Mutating a minibinder against the head-to-tail stopper

Target, the head-to-tail stopper: MTAPSFPTPFVIAHEAFIPDAQNAHGDLVDKWAPASARSVYGAGPAMSNEPKLVGQDRVIVDVVLLVPPDQPYGPRDRVTLAGNVFECVGYPESTEFNPFGKHFGAVVNLRRVEG

Starting minibinder, 94 residues: SPHFGFEFHENKKVGLSQKEQSDAILFAVDIFQDIAEENPDVDDPDEIFRLVMKRIEKEISGFSKDERKKYLKVQRAAVREMAKSYIKEKRANQ

Computed backbone of the complex, before any changes:
């Protein structure tokens, strides 16, 4: 039994991005793994209006997702939250160096995807 | 185990960076989990809010007065949302 120490009501759908996927003709296509449900700590609007750097691109973050430390997220992963689709901006930000002295999760930055 | 998730709201004027706010909120999550597990019979969001905030205030008592004021502003808002979500979910599972 893997009942979370933190609650299930804030459930998102996660789709891992598959880099370099190809169709039957060998053309590169954007592809995501099938969605799976994940229980996360919470979500809210971005707390800063400063763009994040992703490579040489400047990306505005719309939503911050607070996740347990053992959930993997990667760039361009898709997250569906309350019926809206978002894309992960970079890798999760660690809480390793924080003034409270514990490691209790990570921050996943999300950008809204039109659709 | 307690079941909750929450929506939190941006505080643009608290004088903390995004990382500092996120760290403060995640610490509050940790404390909330402990309080909820220790008090499974509480069914009042105001009561659980008070218990959580009392514990947080104790845990951060070593910070400067200015730091405590900033962290608590963010943490009170987040814990209020956690408490609402937690009690709502608890009642839905009865």
């Amino acid at each position: 039994m893997t009942a979370p120490s933190f609650p299930t009501p804030f459930v998102i759908a996660h789709e891992a991005f598959i880099p370099d996927a190809q169709n039957a003709h060998g053309d590169l296509v954007d592809k995501w793994a099938p969605a799976s449900a994940r229980s996360v700590y919470g979500a809210g609007p971005a707390m800063s209006n400063e763009p994040k750097l992703v490579g040489q691109d400047r990306v505005i973050v719309d939503v911050v997702l607070l996740v347990p430390p053992d959930q993997p997220y990667g760039p361009r992963d898709r997250v569906t939250l309350a019926g809206n689709v978002f894309e992960c901006v970079g890798y999760p930000e660690s809480t390793e160096f924080n003034p409270f002295g514990k490691h209790f999760g990570a921050v996943v930055n999300l950008r809204r995807v039109e659709g | 185990s307690p079941h909750f998730g929450f929506e939190f709201h941006e505080n643009k004027k608290v004088g903390l960076s995004q990382k500092e706010q996120s760290d403060a909120i995640l610490f509050a999550v940790d404390i909330f989990q402990d309080i909820a597990e220790e008090n499974p019979d509480v069914d009042d969001p105001d009561e659980i809010f008070r218990l959580v905030m009392k514990r947080i205030e104790k845990e951060i008592s070593g910070f400067s007065k200015d730091e405590r004021k900033k962290y608590l502003k963010v943490q009170r808002a987040a814990v209020r949302e956690m408490a609402k979500s937690y009690i709502k979910e608890k009642r839905a599972n009865q």

The site combines a largely nonpolar strand surface, including target Y41, A43, V64 and L66, with loops bearing target M47, F100 and F104. The binder meets it mainly through an N-terminal loop and helix 1. All structures and outcomes here are computed, and none reflects a measured affinity.

Each variant is made from the template, the best design so far, and compared with it. Its mutations are carried forward only if it becomes the new template.

With F4W and E7M, the complex is predicted to hold much as before. In the binder's loop, F4 only grazes the target, whereas W4 rests on target F10, L81 and F86. M7 gives up a faint contact with target A43. The added nonpolar packing brings no evident net benefit.

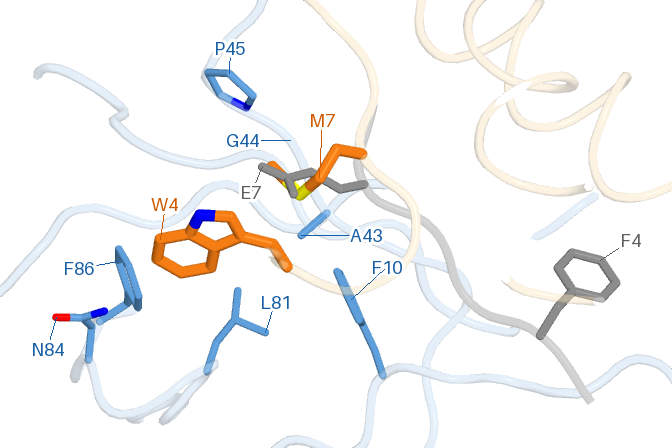
F4W and E7M near target F10, A43, L81 and F86, with old side chains gray, new ones orange and target residues blue. Each close-up shows one of several predicted models, with close polar atoms joined by dashes; the text counts only contacts that most of the models share.

Against the target, the F8D and K19G variant is predicted to perform worse than the template. Binder F8 normally covers target A43, G44, M47, V64 and L66, while K19 hydrogen-bonds to the backbone of target F97. The variant cannot be placed reliably, but aspartate would suit that greasy patch poorly, and glycine may loosen helix 1.

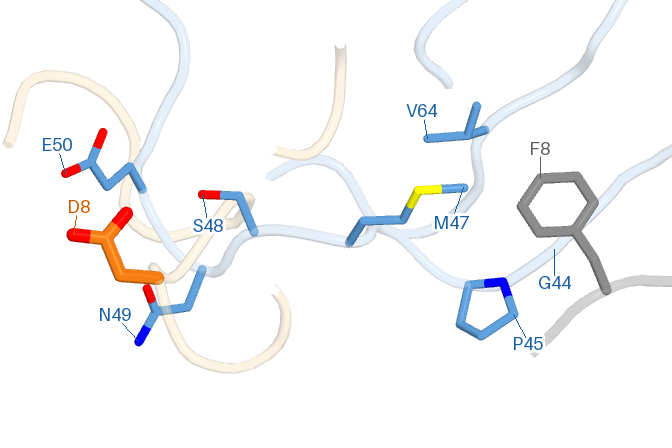
F8D laid onto the template's pose, near target G44, M47 and V64.

Modelled in complex with the target, the F4Y and S22V variant is seemingly no different as a binder. Both positions start with marginal contacts. Y4 reaches target F10, L81 and A82 and forms a backbone hydrogen bond with target A43, while V22 in helix 1 meets target L66 and V107. These contacts do not explain the lack of gain.

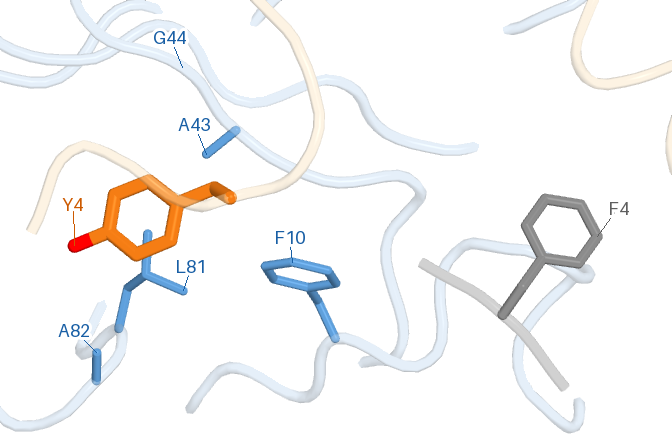
F4Y near target F10, A43 and L81, with the template laid onto the new pose.

In the predictions, F27H with Q33L appears neutral. In helix 1, histidine keeps the phenylalanine's contacts with target F100 and F104, suggesting that another flat ring can serve. Binder position 33 moves from target F6 to target Y41.

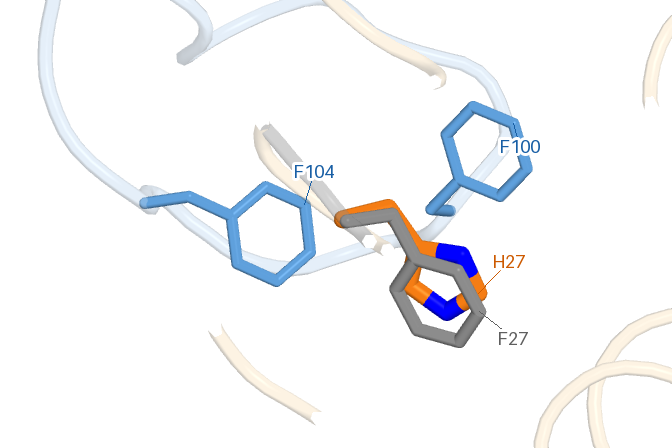
F27H beside target F100 and F104.

Owing to F6Y and L26E, the modelled complex weakens greatly, and its arrangement becomes uncertain. In the template, binder F6 pairs its backbone with target Y41 and A43, and L26 in helix 1 sits among target Y41, L66, T95 and F104. Burying a charge there is probably costly, though the new hydroxyl on Y6 may contribute.

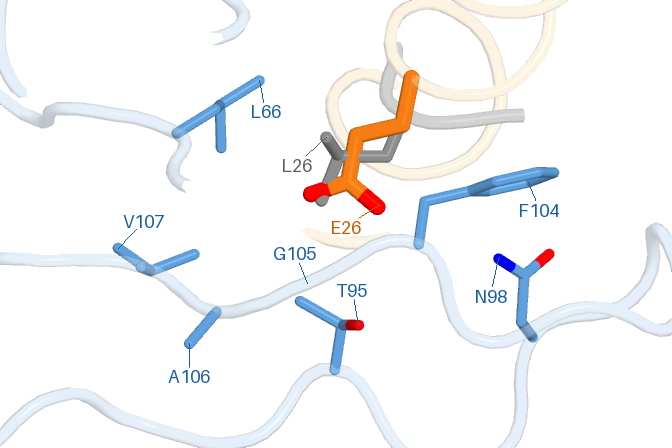
L26E among target L66, T95 and F104.

The K19M and L26W variant is expected to perform worse than the template, and it too has no dependable placement. Methionine cannot make the lysine side chain's hydrogen bond to target F97, and tryptophan may be too large for the leucine's niche. Either could be responsible.

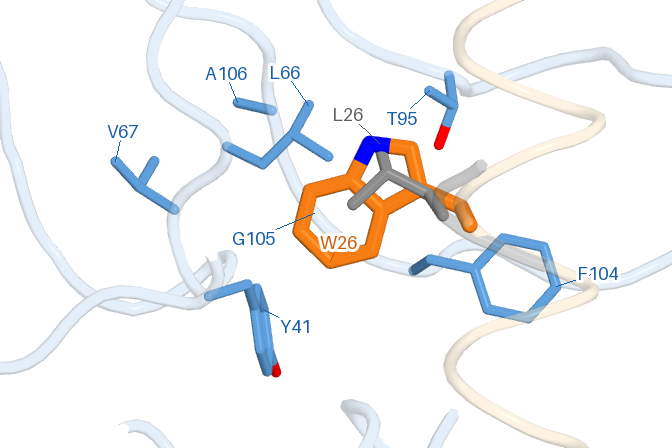
L26W among target Y41, L66 and F104.

Modelled with the target, the E7I and D23Y variant is seemingly a stronger binder, and it becomes the template. In the loop, E7 only brushes target A43, whereas I7 lies against target F10. In helix 1, Y23 keeps the aspartate's contacts with target N98 and F100, adds target T95 and P99, and hydrogen-bonds to the backbone of target S94. Binder Q18 gains a bond to the backbone of target M47, while K19 loses its bond to target F97. Both mutations replace an acid with a side chain better able to cover nonpolar surface, which may explain their joint gain.

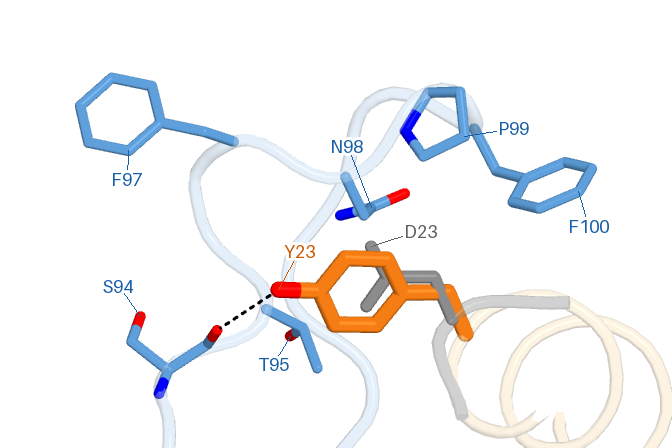
D23Y beside target S94, T95, N98, P99 and F100.

By prediction, G5F with S22M appears to compromise binding severely, leaving no trustworthy pose. In the template, G5 lies lightly against target P9 and F10, and S22 against target V64, L66 and V107. There may be little room at these positions, despite the earlier tolerance of V22, or the loop may need glycine's flexibility.

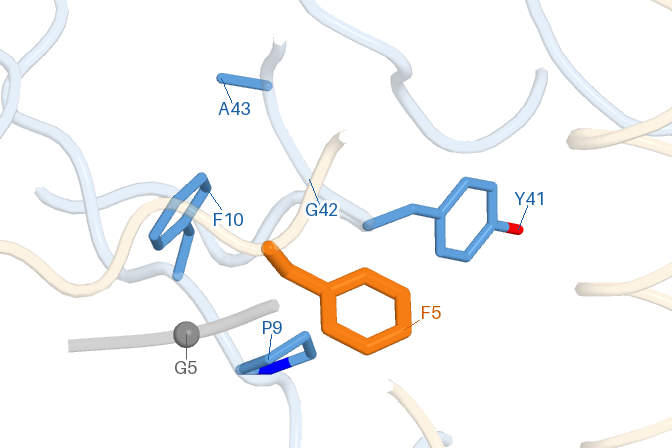
G5F laid onto the template's pose, near target P9, F10 and Y41.

Owing to K19T and L26A, the predicted complex weakens and the binder shifts. T19 turns a faint contact with target E93 into a hydrogen bond, but A26 retains only target F104, losing target Y41, L66 and G105. Binder Q18 and Y23 also lose their bonds to the target backbone. Alanine probably underfills the space that leucine occupies.

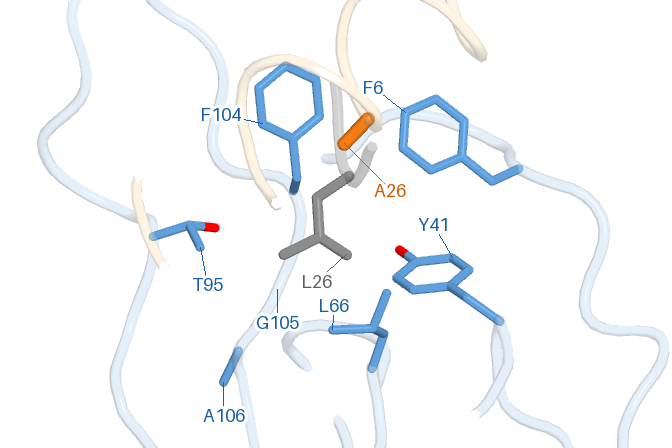
L26A among target Y41, L66, F104 and G105.

Against the target, the I7K and F27V variant is computed to do worse than the template. K7 leaves target F10 and merely skims target A43. V27 still reaches target F100 and F104, although with a smaller side chain. Reduced nonpolar coverage at either position could account for the decline.

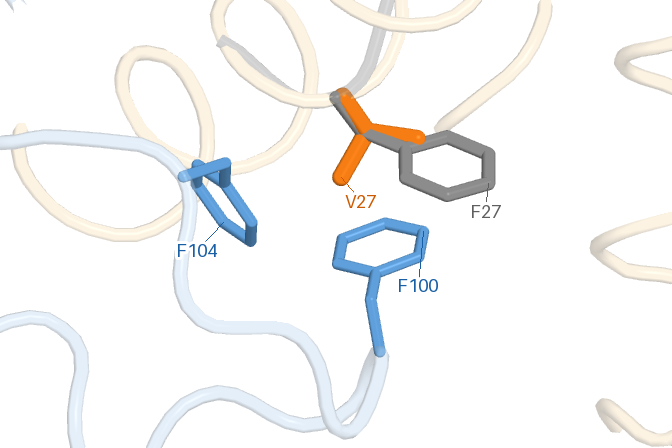
F27V beside target F100 and F104.

As modelled, the Y23I and F27L variant seemingly binds no differently. I23 stays against target T95, N98 and F100 but loses target P99 and the bond to target S94, whose backbone binder K19 now engages. L27 keeps target F100 and F104. The tyrosine's hydrogen bond thus looks dispensable in this setting.

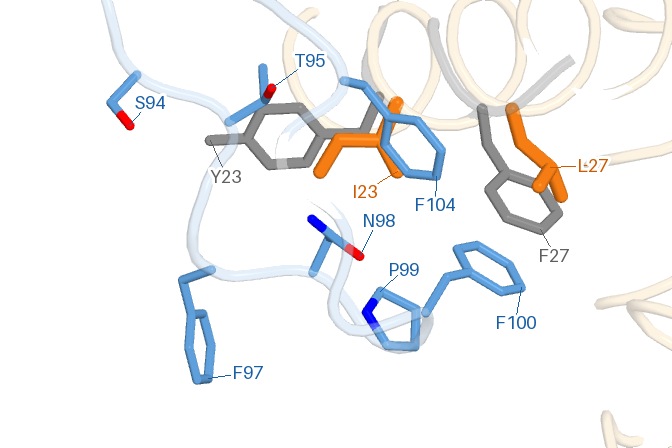
Y23I and F27L near target S94, T95, F100 and F104.

In the models, F4Y with Y86E appears to compromise binding. Position 4 goes from glancing contacts to packing against target A43 and L81. In helix 3, Y86 rests on target F6 and P7, which glutamate hardly reaches. Since F4Y is tolerated in an earlier pairing, Y86E is the likelier cause.

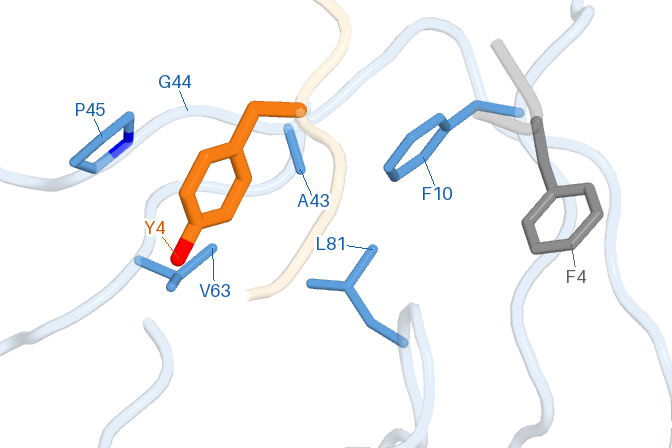
F4Y near target A43 and L81, with the template laid onto the new pose.

Owing to E10F and E67L, the complex is predicted to strengthen greatly, and this variant becomes the template. Binder E10 contacts only target M47, whereas phenylalanine spreads over target P45, A46, M47 and V64. Binder H9 and S22 gain packing on target P45 and V107 respectively, and K19 forms a salt bridge with target E93. Position 67 in helix 3 has no persistent target contact before or after. The ring's fit to a nonpolar patch is therefore the more plausible explanation, though no variant isolates it.

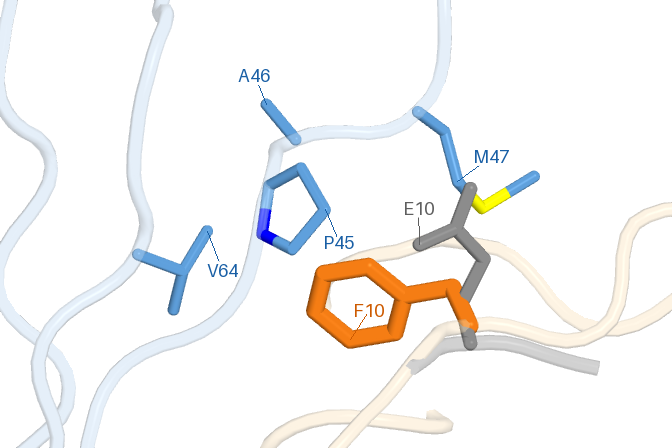
E10F beside target P45, A46, M47 and V64.

The I7V and F27L variant is predicted to perform worse than this template. V7 still meets target F10, and L27 target F100 and F104. However, binder Y23 and A24 lose their hold on target F100, even as D30 gains a salt bridge to target K102. F27L is tolerated earlier alongside Y23I, so the shorter V7 or the different surroundings may matter.

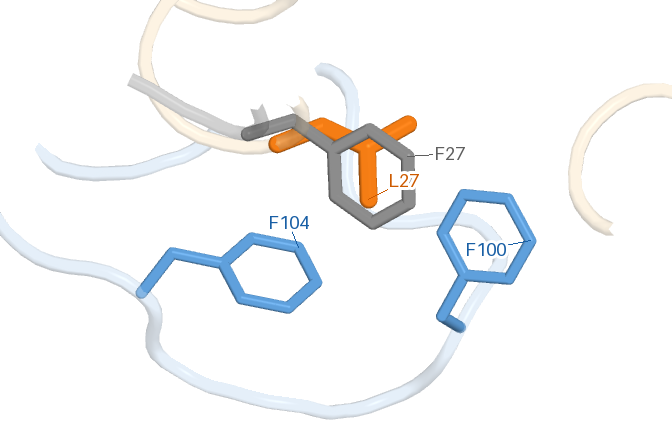
F27L beside target F100 and F104.

Modelled in the complex, the F10I and Y71M variant is seemingly a much weaker binder. I10 keeps only target M47, and M71 in helix 3 loses the tyrosine's contact with target F100. The salt bridge from binder K19 also disappears, as does the packing of Y23 on target F100. Removing both rings probably loosens two separate parts of the interface.

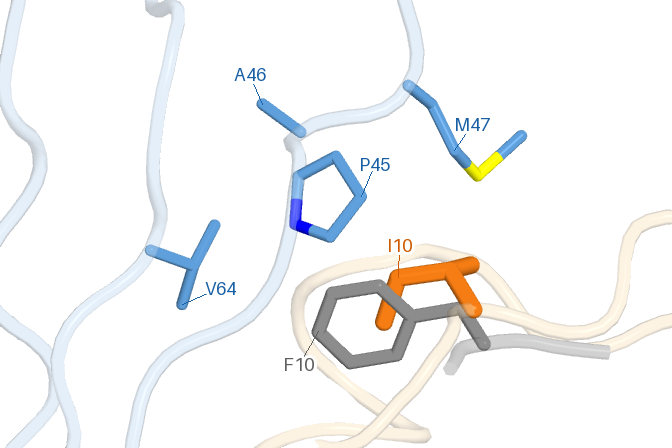
F10I beside target P45, A46, M47 and V64.

Computationally, F10M with Y86W appears to impair binding. M10 holds target M47 and V64 but misses target P45 and A46, while W86 trades target F6 for target P7. A flexible chain may cover the patch less well than a ring, although the helix 3 mutation could share the blame.

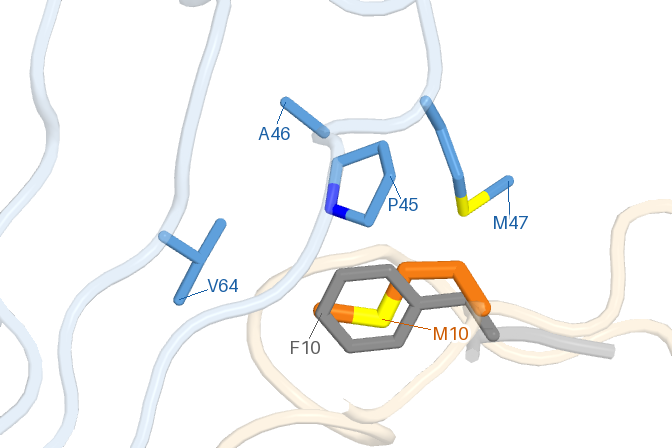
F10M beside target P45, A46, M47 and V64.

Owing to F32V and Y71F, the modelled complex weakens. Shortening F32 in helix 1 removes its contact with target P7, and F71 no longer stays against target F100. Binder Y23 also leaves target F100, and K19 loses its salt bridge. The hydroxyl of Y71 may help position its ring, but that effect cannot be separated from F32V.

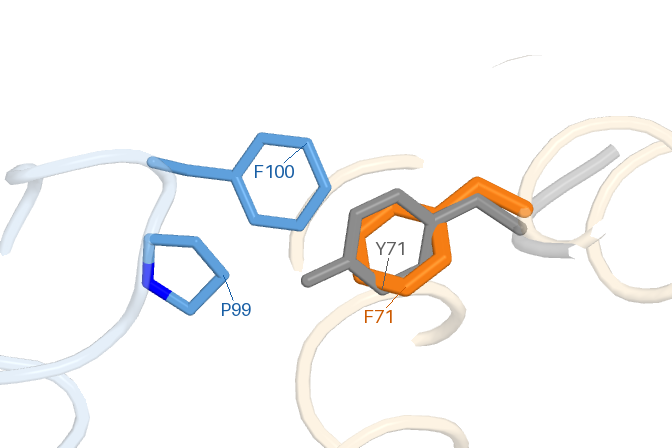
Y71F near target P99 and F100.

Against the target, the Q33L and S85A variant is predicted to perform on par with the template, which stays unchanged. L33 exchanges target P7 for target F6 and Y41, while binder Y86 and E89 pick up target P7. Position 85 in helix 3 makes no lasting target contact either way. This edge seems to accept alternative packing.

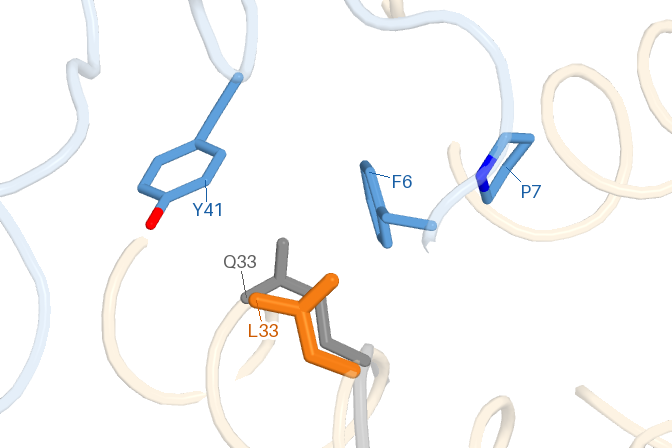
Q33L near target F6, P7 and Y41.

The best design overall carries E7I, E10F, D23Y and E67L, and is predicted to bind far better than the starting design, with a confidently modelled interface.

Its sequence: SPHFGFIFHFNKKVGLSQKEQSYAILFAVDIFQDIAEENPDVDDPDEIFRLVMKRIEKEISGFSKDLRKKYLKVQRAAVREMAKSYIKEKRANQ

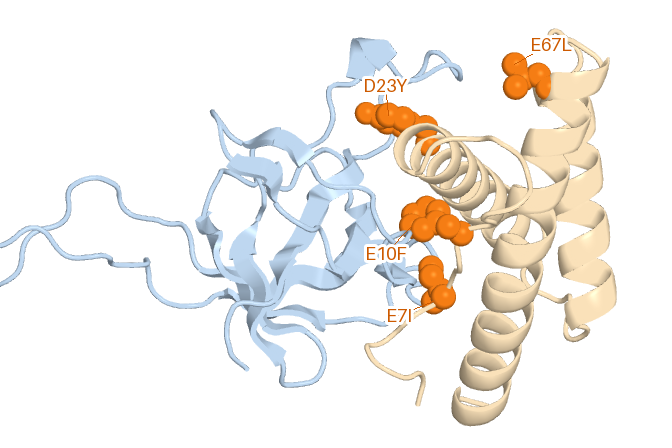
The whole final complex, with the target pale blue, the binder pale orange and the mutated side chains as orange spheres.

The predictions favor a binder that covers this target's nonpolar patches with side chains of fitting size. In the binder's loop, that means phenylalanine at 8 over target V64 and L66, phenylalanine at 10 over target P45 to M47, and isoleucine at 7 against target F10. In helix 1, they favor leucine at 26 between target Y41 and F104, and tyrosine or isoleucine at 23 along the target loop around N98. Binder F27 and Y71 flank target F100, with histidine or leucine at 27 tolerated in some settings, while binder F32 and Y86 cover target P7 and F6.

Because the mutations come in pairs, what to avoid remains an inference. The predictions disfavor variants with an acid at binder 8, 26 or 86, lysine or valine at 7, alanine or tryptophan at 26, bulk at both 5 and 22, or a replacement for binder F10 or Y71. Extra contacts at binder 4 and 33 bring no predicted gain in the combinations tried.